Scientist: The target is an S24 family peptidase from Gammaproteobacteria: MPPEDELPLDLKELIEKETTGSCGEAELFALQVLDDSMEPEFAKGCIIVIDPTGIIRNGSFVLAQLDDGELIFRQLLVQEDRYYLKPMRSRYETIEIPDLDRIKGVIVQRAGTRRSYHKHYD

The starting nanobody, numbered sequentially along its chain, is: QVQLVESGGGLVQPGRSLRLSCAASGYTNVKFPMAWYRQAPGKQRELVASIFINGSTNYADSVKGRFTISRDNGKNTVYLQMNSLKPEDTAVYYCNVEGFDYWGQGTQVTVSS

Predicted complex (target, then binder):
């Protein structure tokens, strides 16, 4: 575990909030968004917190595995019993996946340099 | 497929240096924190150093001041600079993507006179 005072943003506060439920044993982890494909909801460079055991729903923001094994951050769209990984900017392509086993974790928080950017997702 | 390839290990005399590399691939639009672990024969795998997404680092007490973890901004590569090597640093060194159970094959470091 890196020293708490060296984490970007209020990451240690986010970790504390997620672990104060006393019953949760999920290991949450923070990733940084590297591109603009999920703007405006997720600004390039922002922090996302992922729960590998999170409940998957239509519209969930997810970390998913593609056919070639690459991991990608997208929004899950479920339509007519088919599953899609959707960007939020139209210049990026939507990708179909065969099933929900491809979902490796659900985004449960968004964080930035200001508390007003922090958001929880269910 | 997520892949991690360690390199740079070898046999060196005490007091010498080695630089380990971990090439990570299989990520498109997210950056992960990464870590180096090591495992000596008959011992449990232990954390050596980690580098977080903001560039902050953490080190095991046994390597502080001697080892430096870093990341290449232009590549998906993480390094471990190992200075002032001691016989107790002898181990297989692994890199790992924090939050997932992805490990490389490891690279052997042997420090012996």
């Amino acid at each position: 575990m890196p020293p708490e005072d060296e984490l970007p943003l209020d990451l240690k506060e986010l970790i504390e909030k997620e672990t104060t439920g006393s019953c949760g044993e999920a290991e949450l982890f923070a990733l940084q968004v590297l591109d603009d494909s999920m703007e405006p909801e997720f600004a390039k460079g922002c922090i996302i917190v992922i729960d590998p055991t999170g409940i998957i729903r239509n519209g969930s923001f997810v970390l998913a595995q593609l056919d070639d094994g690459e991991l990608i951050f997208r929004q899950l769209l479920v339509q007519e019993d088919r599953y899609y990984l959707k960007p939020m900017r139209s210049r990026y392509e939507t990708i179909e996946i065969p099933d929900l086993d491809r979902i490796k974790g659900v985004i449960v928080q968004r964080a930035g340099t200001r508390r007003s950017y922090h958001k929880h997702y269910d | 497929q997520v892949q991690l390839v360690e390199s740079g290990g070898g046999l060196v005399q005490p007091g010498r240096s080695l630089r380990l590399s971990c090439a990570a691939s299989g990520y498109t639009n997210v950056k992960f924190p990464m870590a180096w672990y090591r495992q000596a024969p008959g011992k449990q795998r232990e954390l050596v150093a980690s580098i977080f997404i903001n560039g902050s680092t953490n080190y095991a007490d046994s390597v502080k001041g001697r080892f430096t973890i870093s990341r290449d901004n232009g590549k998906n590569t993480v390094y471990l600079q190992m200075n002032s090597l001691k016989p107790e640093d002898t181990a297989v060194y692994y890199c790992n993507v924090e939050g997932f159970d992805y490990w490389g094959q490891g690279t052997q470091v042997t420090v012996s006179s």

All structures and binding changes here are computed predictions, not measurements.

Is the nanobody predicted to be a worse binder after K31->M and F100->L?

Colleague: No, it's predicted to bind better, and becomes the current lead. In CDR1, M31 keeps lysine's backbone hydrogen bond to target Q32 and its packing on L34, and now packs against Q32 too. An uncharged chain plausibly suits that partly greasy spot. In CDR3, L100 keeps target F29 but loses L63. The swaps share the credit.

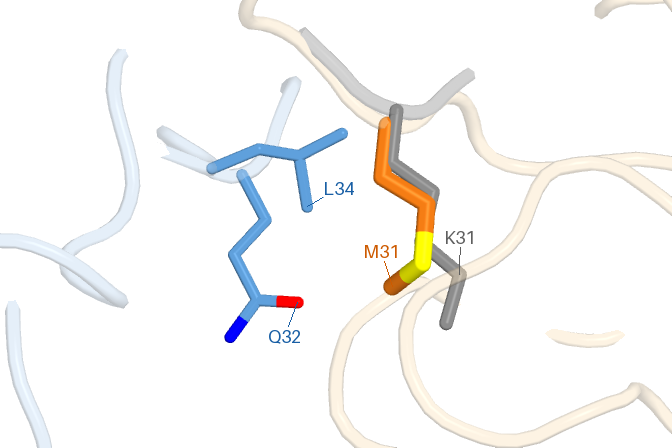
K31->M beside target Q32 and L34, with the old side chain gray, the new one orange and target residues blue. The close-ups each come from a single predicted structure, whose polar contacts are dashed; the text follows the consensus of the predictions, so the two can differ.

Scientist: Suppose G26->H, N54->W and G99->R were present. Would the model make it a poorer binder?

Colleague: No, a far better one, in a shifted pose, so it takes over as the current lead. In CDR2, N54 touched target L9 and L11; tryptophan spreads across L7, K12, I15, E16 and A30 and hydrogen-bonds to E16. G99 hardly reached the target, whereas arginine lies against E18, E27 and F29, bonding to the backbone of both glutamates. H26 trades a backbone bond with target L71 for one to D68. Filling unused surface probably helps, though no swap is isolated.

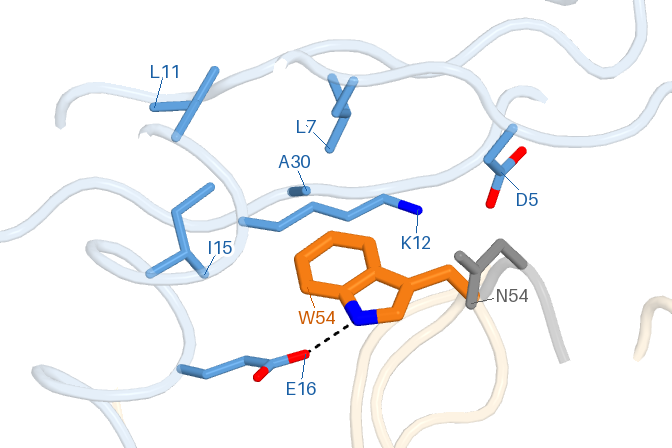
N54->W among target L7, K12, I15, E16 and A30.

Scientist: Are Y27->F, V30->A and F32->I likely to harm binding?

Colleague: Yes, they're predicted to be harmful, and the nanobody docks differently. All three are in CDR1. Y27 loses its hydrogen bond to target D35, having no hydroxyl as phenylalanine. V30 sat against target L31, L71 and F73, while alanine only grazes the surface, and residue 32 moves from target L71 to F29. Trimming so much together may unseat the loop.

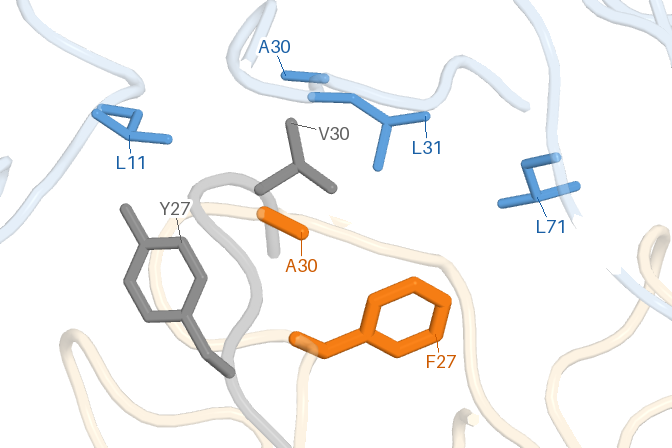
V30->A and Y27->F near target L11, A30, L31 and L71, with the old binder laid onto the new pose.

Scientist: Do H26->S, F52->P and Y102->R improve predicted binding, or are they a liability?

Colleague: They're a large liability in the model. F52, in CDR2, rested on I15, E16 and T19 of a target helix; proline makes no lasting contact and could distort the binder's backbone. At the end of CDR3, arginine gives up Y102's hydrogen bond to target Q65 and its packing on L71. S26 finds a hydrogen bond to target E70, apparently too little compensation.

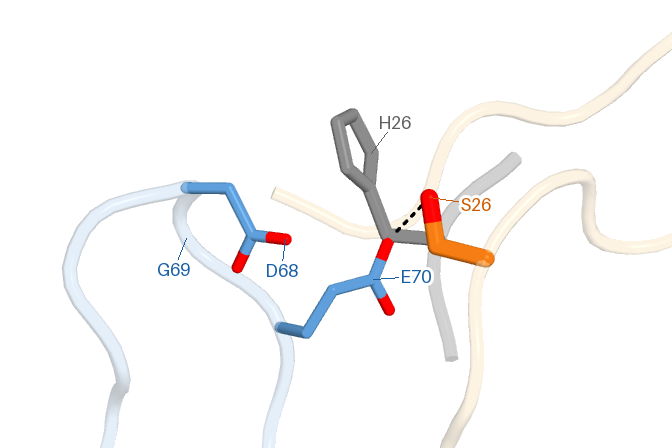
H26->S near target D68, G69 and E70.

Scientist: Is it predicted to be worse than the current lead after N29->G, F52->Y and I53->F?

Colleague: Yes, far worse, and the model can't place it reliably. The binder's N29 hydrogen-bonded to target D35, S37 and the backbone of F73, and glycine has no side chain to offer. I53 nestled among target A30, L31, Q32 and I47, where a ring may not fit. Tyrosine also adds a hydroxyl at the helix contact. Any of these could be responsible.

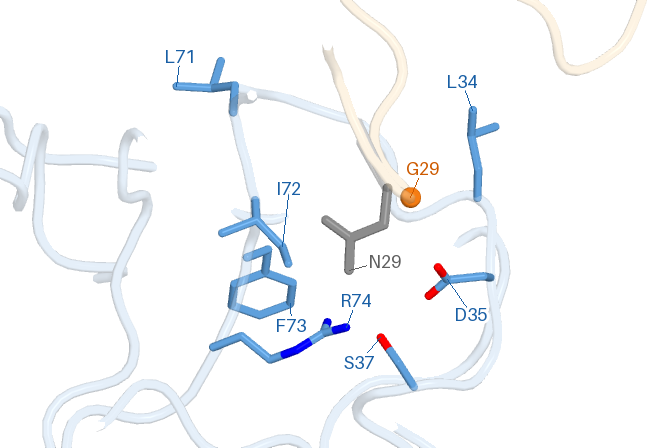
N29->G beside target L34, D35, S37 and F73.

Scientist: Suppose it carried F32->V, N58->I and Y102->H. Would you expect a poorer binder?

Colleague: No, a better one is predicted, and this mutant becomes the current lead. Residue 32 switches from target L71 to L31, while the binder's H26 and Y27 gain contacts with L71. Perhaps valine lets CDR1 settle along that strand. But I58, in CDR2, loses asparagine's contact with target T20, and H102 only brushes Q65, so the contacts don't fully explain the gain.

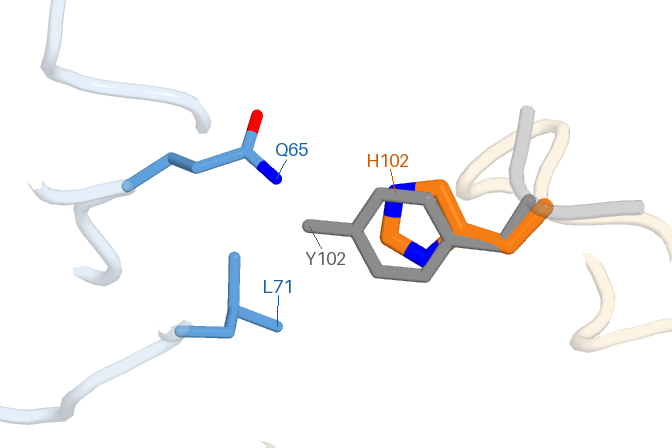
Y102->H beside target Q65 and L71.

Scientist: Are R99->S and L100->F likely to be harmful?

Colleague: No, they're predicted to be neutral, so the current lead stays. Serine keeps target F29 but loses arginine's salt bridge to E18 and several hydrogen bonds. F100 extends leucine's contacts with target F29 and L63 to L31 and L71. Either the extra packing offsets the loss, or those polar bonds are worth less than they look.

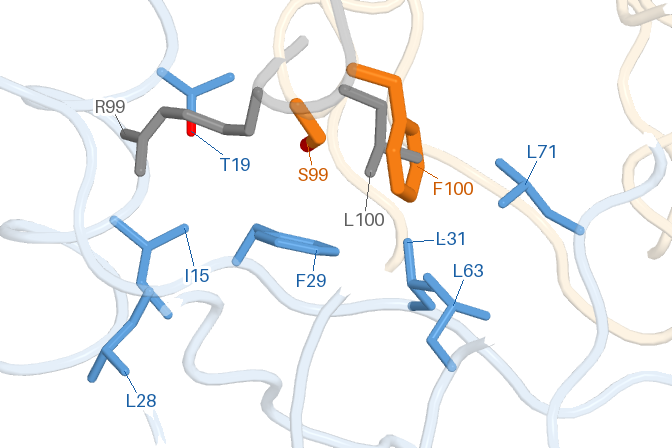
R99->S and L100->F near target T19, L28, F29, L31, L63 and L71.

Scientist: Do M31->F and I53->Y help in the prediction, or are they a liability?

Colleague: They're a severe predicted liability, leaving no dependable docking arrangement. M31 lay along target Q32 and L34, and I53 touched Q32 too, along with A30, L31 and I47. Two rigid rings might crowd that strand, though I can't separate their effects.

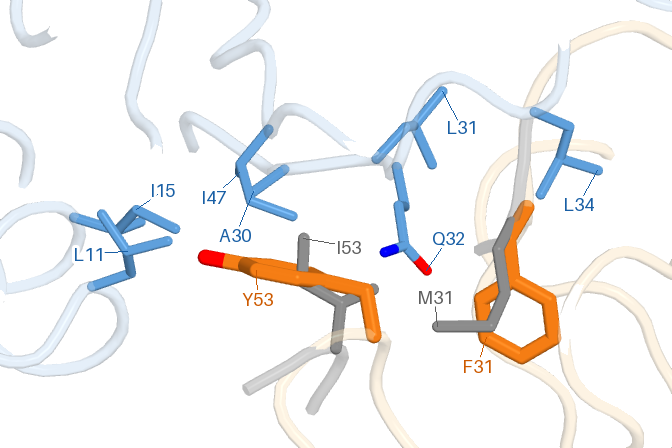
I53->Y and M31->F around target A30, L31, Q32, L34 and I47.

Scientist: Is the modelled binding worse after M31->L, W54->N and R99->G?

Colleague: Yes, it's predicted to bind worse. Leucine reproduces methionine's contacts. Asparagine, though, abandons tryptophan's broad patch for target L9 and L11, and the binder's F52 loses I15 and E16. Glycine also removes arginine's bonds. Since an earlier mutant coped without arginine, I suspect the missing tryptophan more.

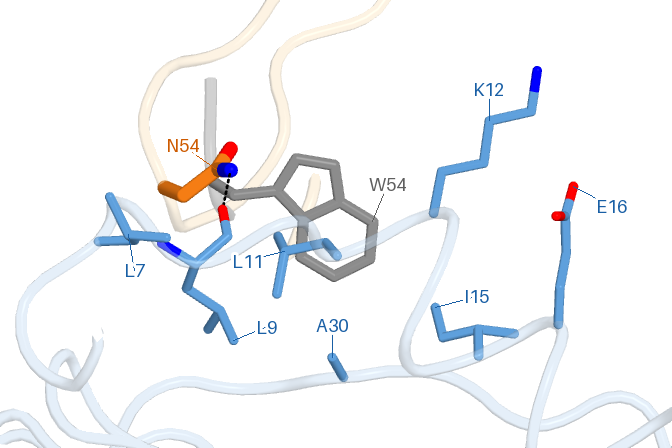
W54->N near target L7, L9, L11, K12, I15 and E16.

Scientist: Suppose V30->N, I53->S and L100->V were present. Would the prediction be poorer?

Colleague: Yes, much poorer, with no trustworthy pose. V30 covered target L31, I53 the patch around A30 and I47, and L100 both F29 and L63. Making two of these polar and shortening the third probably leaves that hydrophobic surface poorly covered.

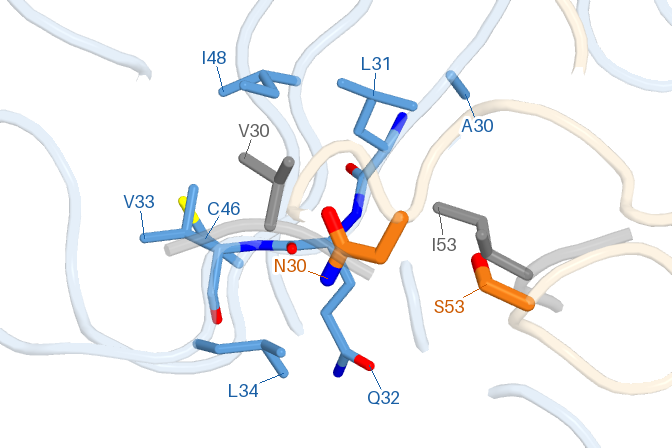
I53->S and V30->N near target A30, L31 and Q32, with the mutant laid onto the earlier design's pose.

Scientist: Are H26->G, P33->A and R99->G likely to hurt binding?

Colleague: No, likely neutral according to the model, so they aren't kept. Residue 26 bonds to target L71 through its backbone, which glycine still does. P33, in CDR1, only skimmed target A30 and L31, and alanine still skims A30. G99 loses arginine's network with no new packing in exchange, suggesting that network is dispensable. Exposed polar bonds compete with water and often earn little.

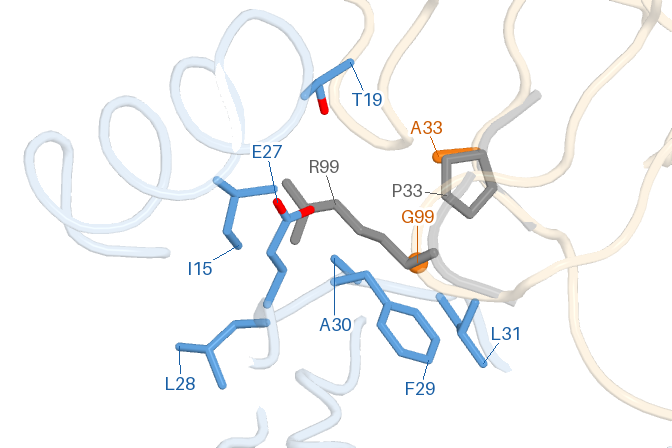
R99->G and P33->A near target I15, T19, F29, A30 and L31.

Scientist: Do N29->V, F52->W and L100->F improve the prediction, or are they a liability?

Colleague: They're a major predicted liability, and no convincing complex emerges. Valine can't replace the side-chain hydrogen bonds N29 made around target D35 and S37, and tryptophan may be too large for F52's place on the helix. F100 was tolerated before, so I suspect the other two.

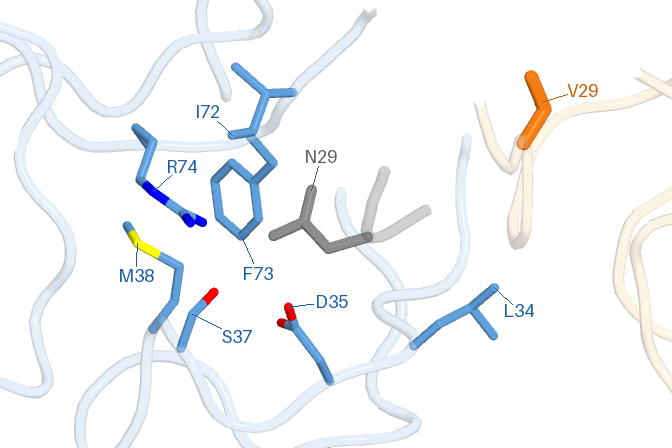
N29->V near target D35, S37 and F73, with the mutant laid onto the earlier design's pose.

Scientist: Is it predicted to bind worse than the current lead after I53->W, S56->M and R99->N?

Colleague: Yes, much worse. W53 still touches target A30, Q32 and I47 but loses L31. In CDR2, methionine forfeits S56's hydrogen bond to target E16, and N99 keeps only F29. The binder's Q1, V2 and T28 also lose bonds to target D68, G69 and E70, so the extra bulk may disturb the wider fit.

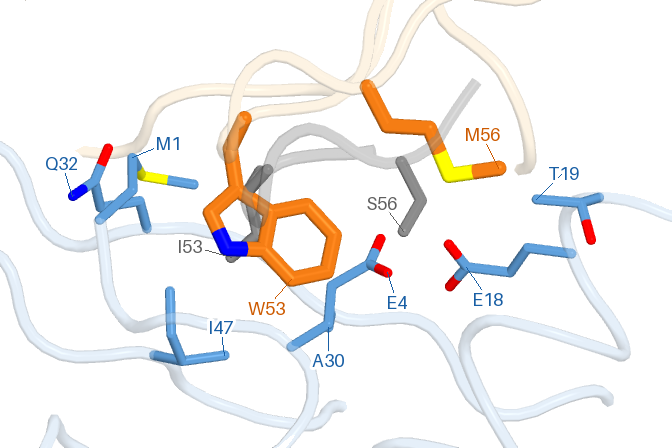
I53->W and S56->M near target T19, A30, Q32 and I47.

Scientist: Suppose it had P33->A, I53->V and R99->S. Would it be a poorer binder in the model?

Colleague: Yes, a far poorer one, without a reliable pose. A33 and S99 each appeared in neutral mutants. That could implicate valine, which is a carbon short of isoleucine for the target's A30 and I47 patch, or the losses may only matter together.

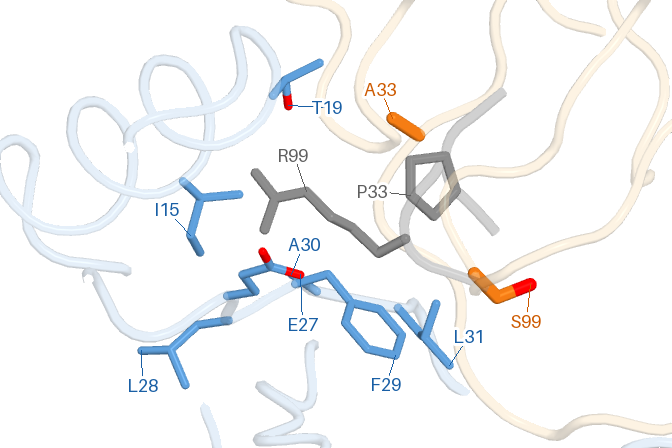
R99->S and P33->A near target I15, T19, F29, A30 and L31, with the mutant laid onto the earlier design's pose.

Scientist: Are N29->Q, I53->V and R99->H likely to be harmful?

Colleague: No, they're predicted to be neutral, and the current lead stands. Glutamine's amide preserves asparagine's bonds to target D35, S37 and F73. V53 holds target A30 and L31 but loses Q32 and I47, while H99 keeps only F29. The binder's V30 and L100 gain packing on target L71, perhaps compensating. So valine at 53 is tolerable in some combinations.

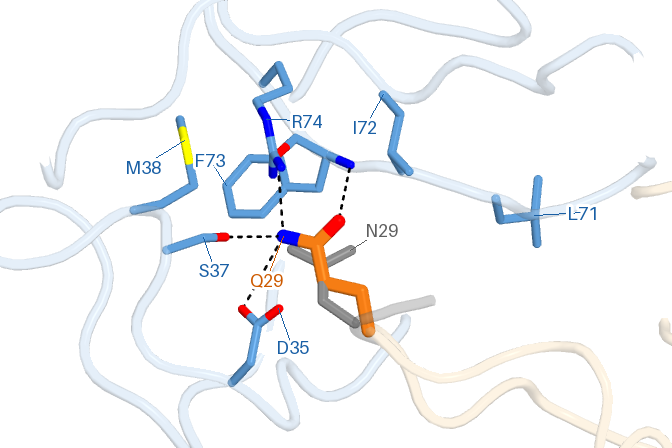
N29->Q beside target D35, S37 and F73.

Scientist: Do M31->T and R99->Y improve predicted binding, or are they a liability?

Colleague: They're a large liability in the prediction, which no longer settles on a pose. Short, branched threonine may cover target Q32 and L34 less well than methionine. Position 99 has accepted several replacements, but tyrosine could crowd target E18 and F29. The cause remains unclear.

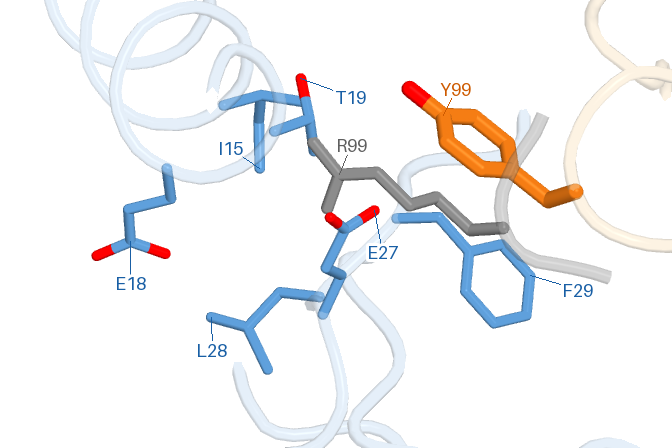
R99->Y near target I15, E18, T19 and F29.

Scientist: Is it predicted to be a worse binder after V30->T and F52->W?

Colleague: Yes, far worse. Threonine keeps valine's contact with target L31, though it puts a hydroxyl against a greasy side chain. W52 only grazes target I15 and A30, losing phenylalanine's seat on the helix, and the binder's W54 loses target K12 and its bond to E16. The larger ring probably disrupts CDR2, but threonine may contribute.

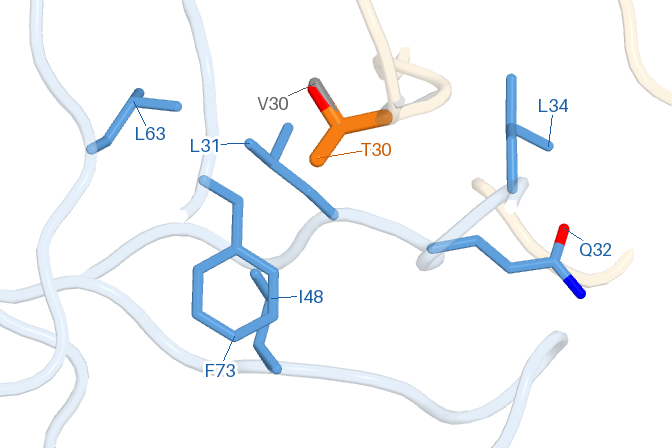
V30->T near target L31, Q32 and F73.

Scientist: Which design comes out best overall?

Colleague: The current lead, carrying G26->H, K31->M, F32->V, N54->W, N58->I, G99->R, F100->L and Y102->H. It has a confidently modelled interface and is predicted to bind far better than the start: QVQLVESGGGLVQPGRSLRLSCAASHYTNVMVPMAWYRQAPGKQRELVASIFIWGSTIYADSVKGRFTISRDNGKNTVYLQMNSLKPEDTAVYYCNVERLDHWGQGTQVTVSS

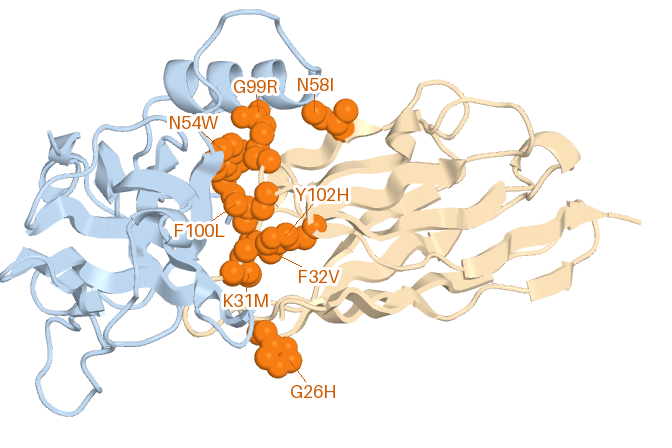
The whole final complex, with the target pale blue, the binder pale orange and side chains that differ from the start as orange spheres.

Scientist: What does this target want from a binder?

Colleague: The predictions favor a CDR1 that makes backbone bonds to target L71, Q32 and L34, with an amide, asparagine or glutamine, at binder position 29 for target D35 and S37. They favor valines at binder positions 30 and 32 against target L31, and a flexible hydrophobic chain such as methionine at 31.

In CDR2, they favor F52 and W54 on the target helix around I15 and E16, with I53 against A30 and I47. In CDR3, leucine or phenylalanine at 100 covers target F29 and L63. The side chains at 26 and 99 appear less important, despite arginine's many bonds.

The mutants that fare badly suggest avoiding rings at 31 or 53, replacing F52, shrinking W54, removing the amide at 29, or putting polar groups at 30 and 53. Because swaps always came in groups, each of these preferences is an inference.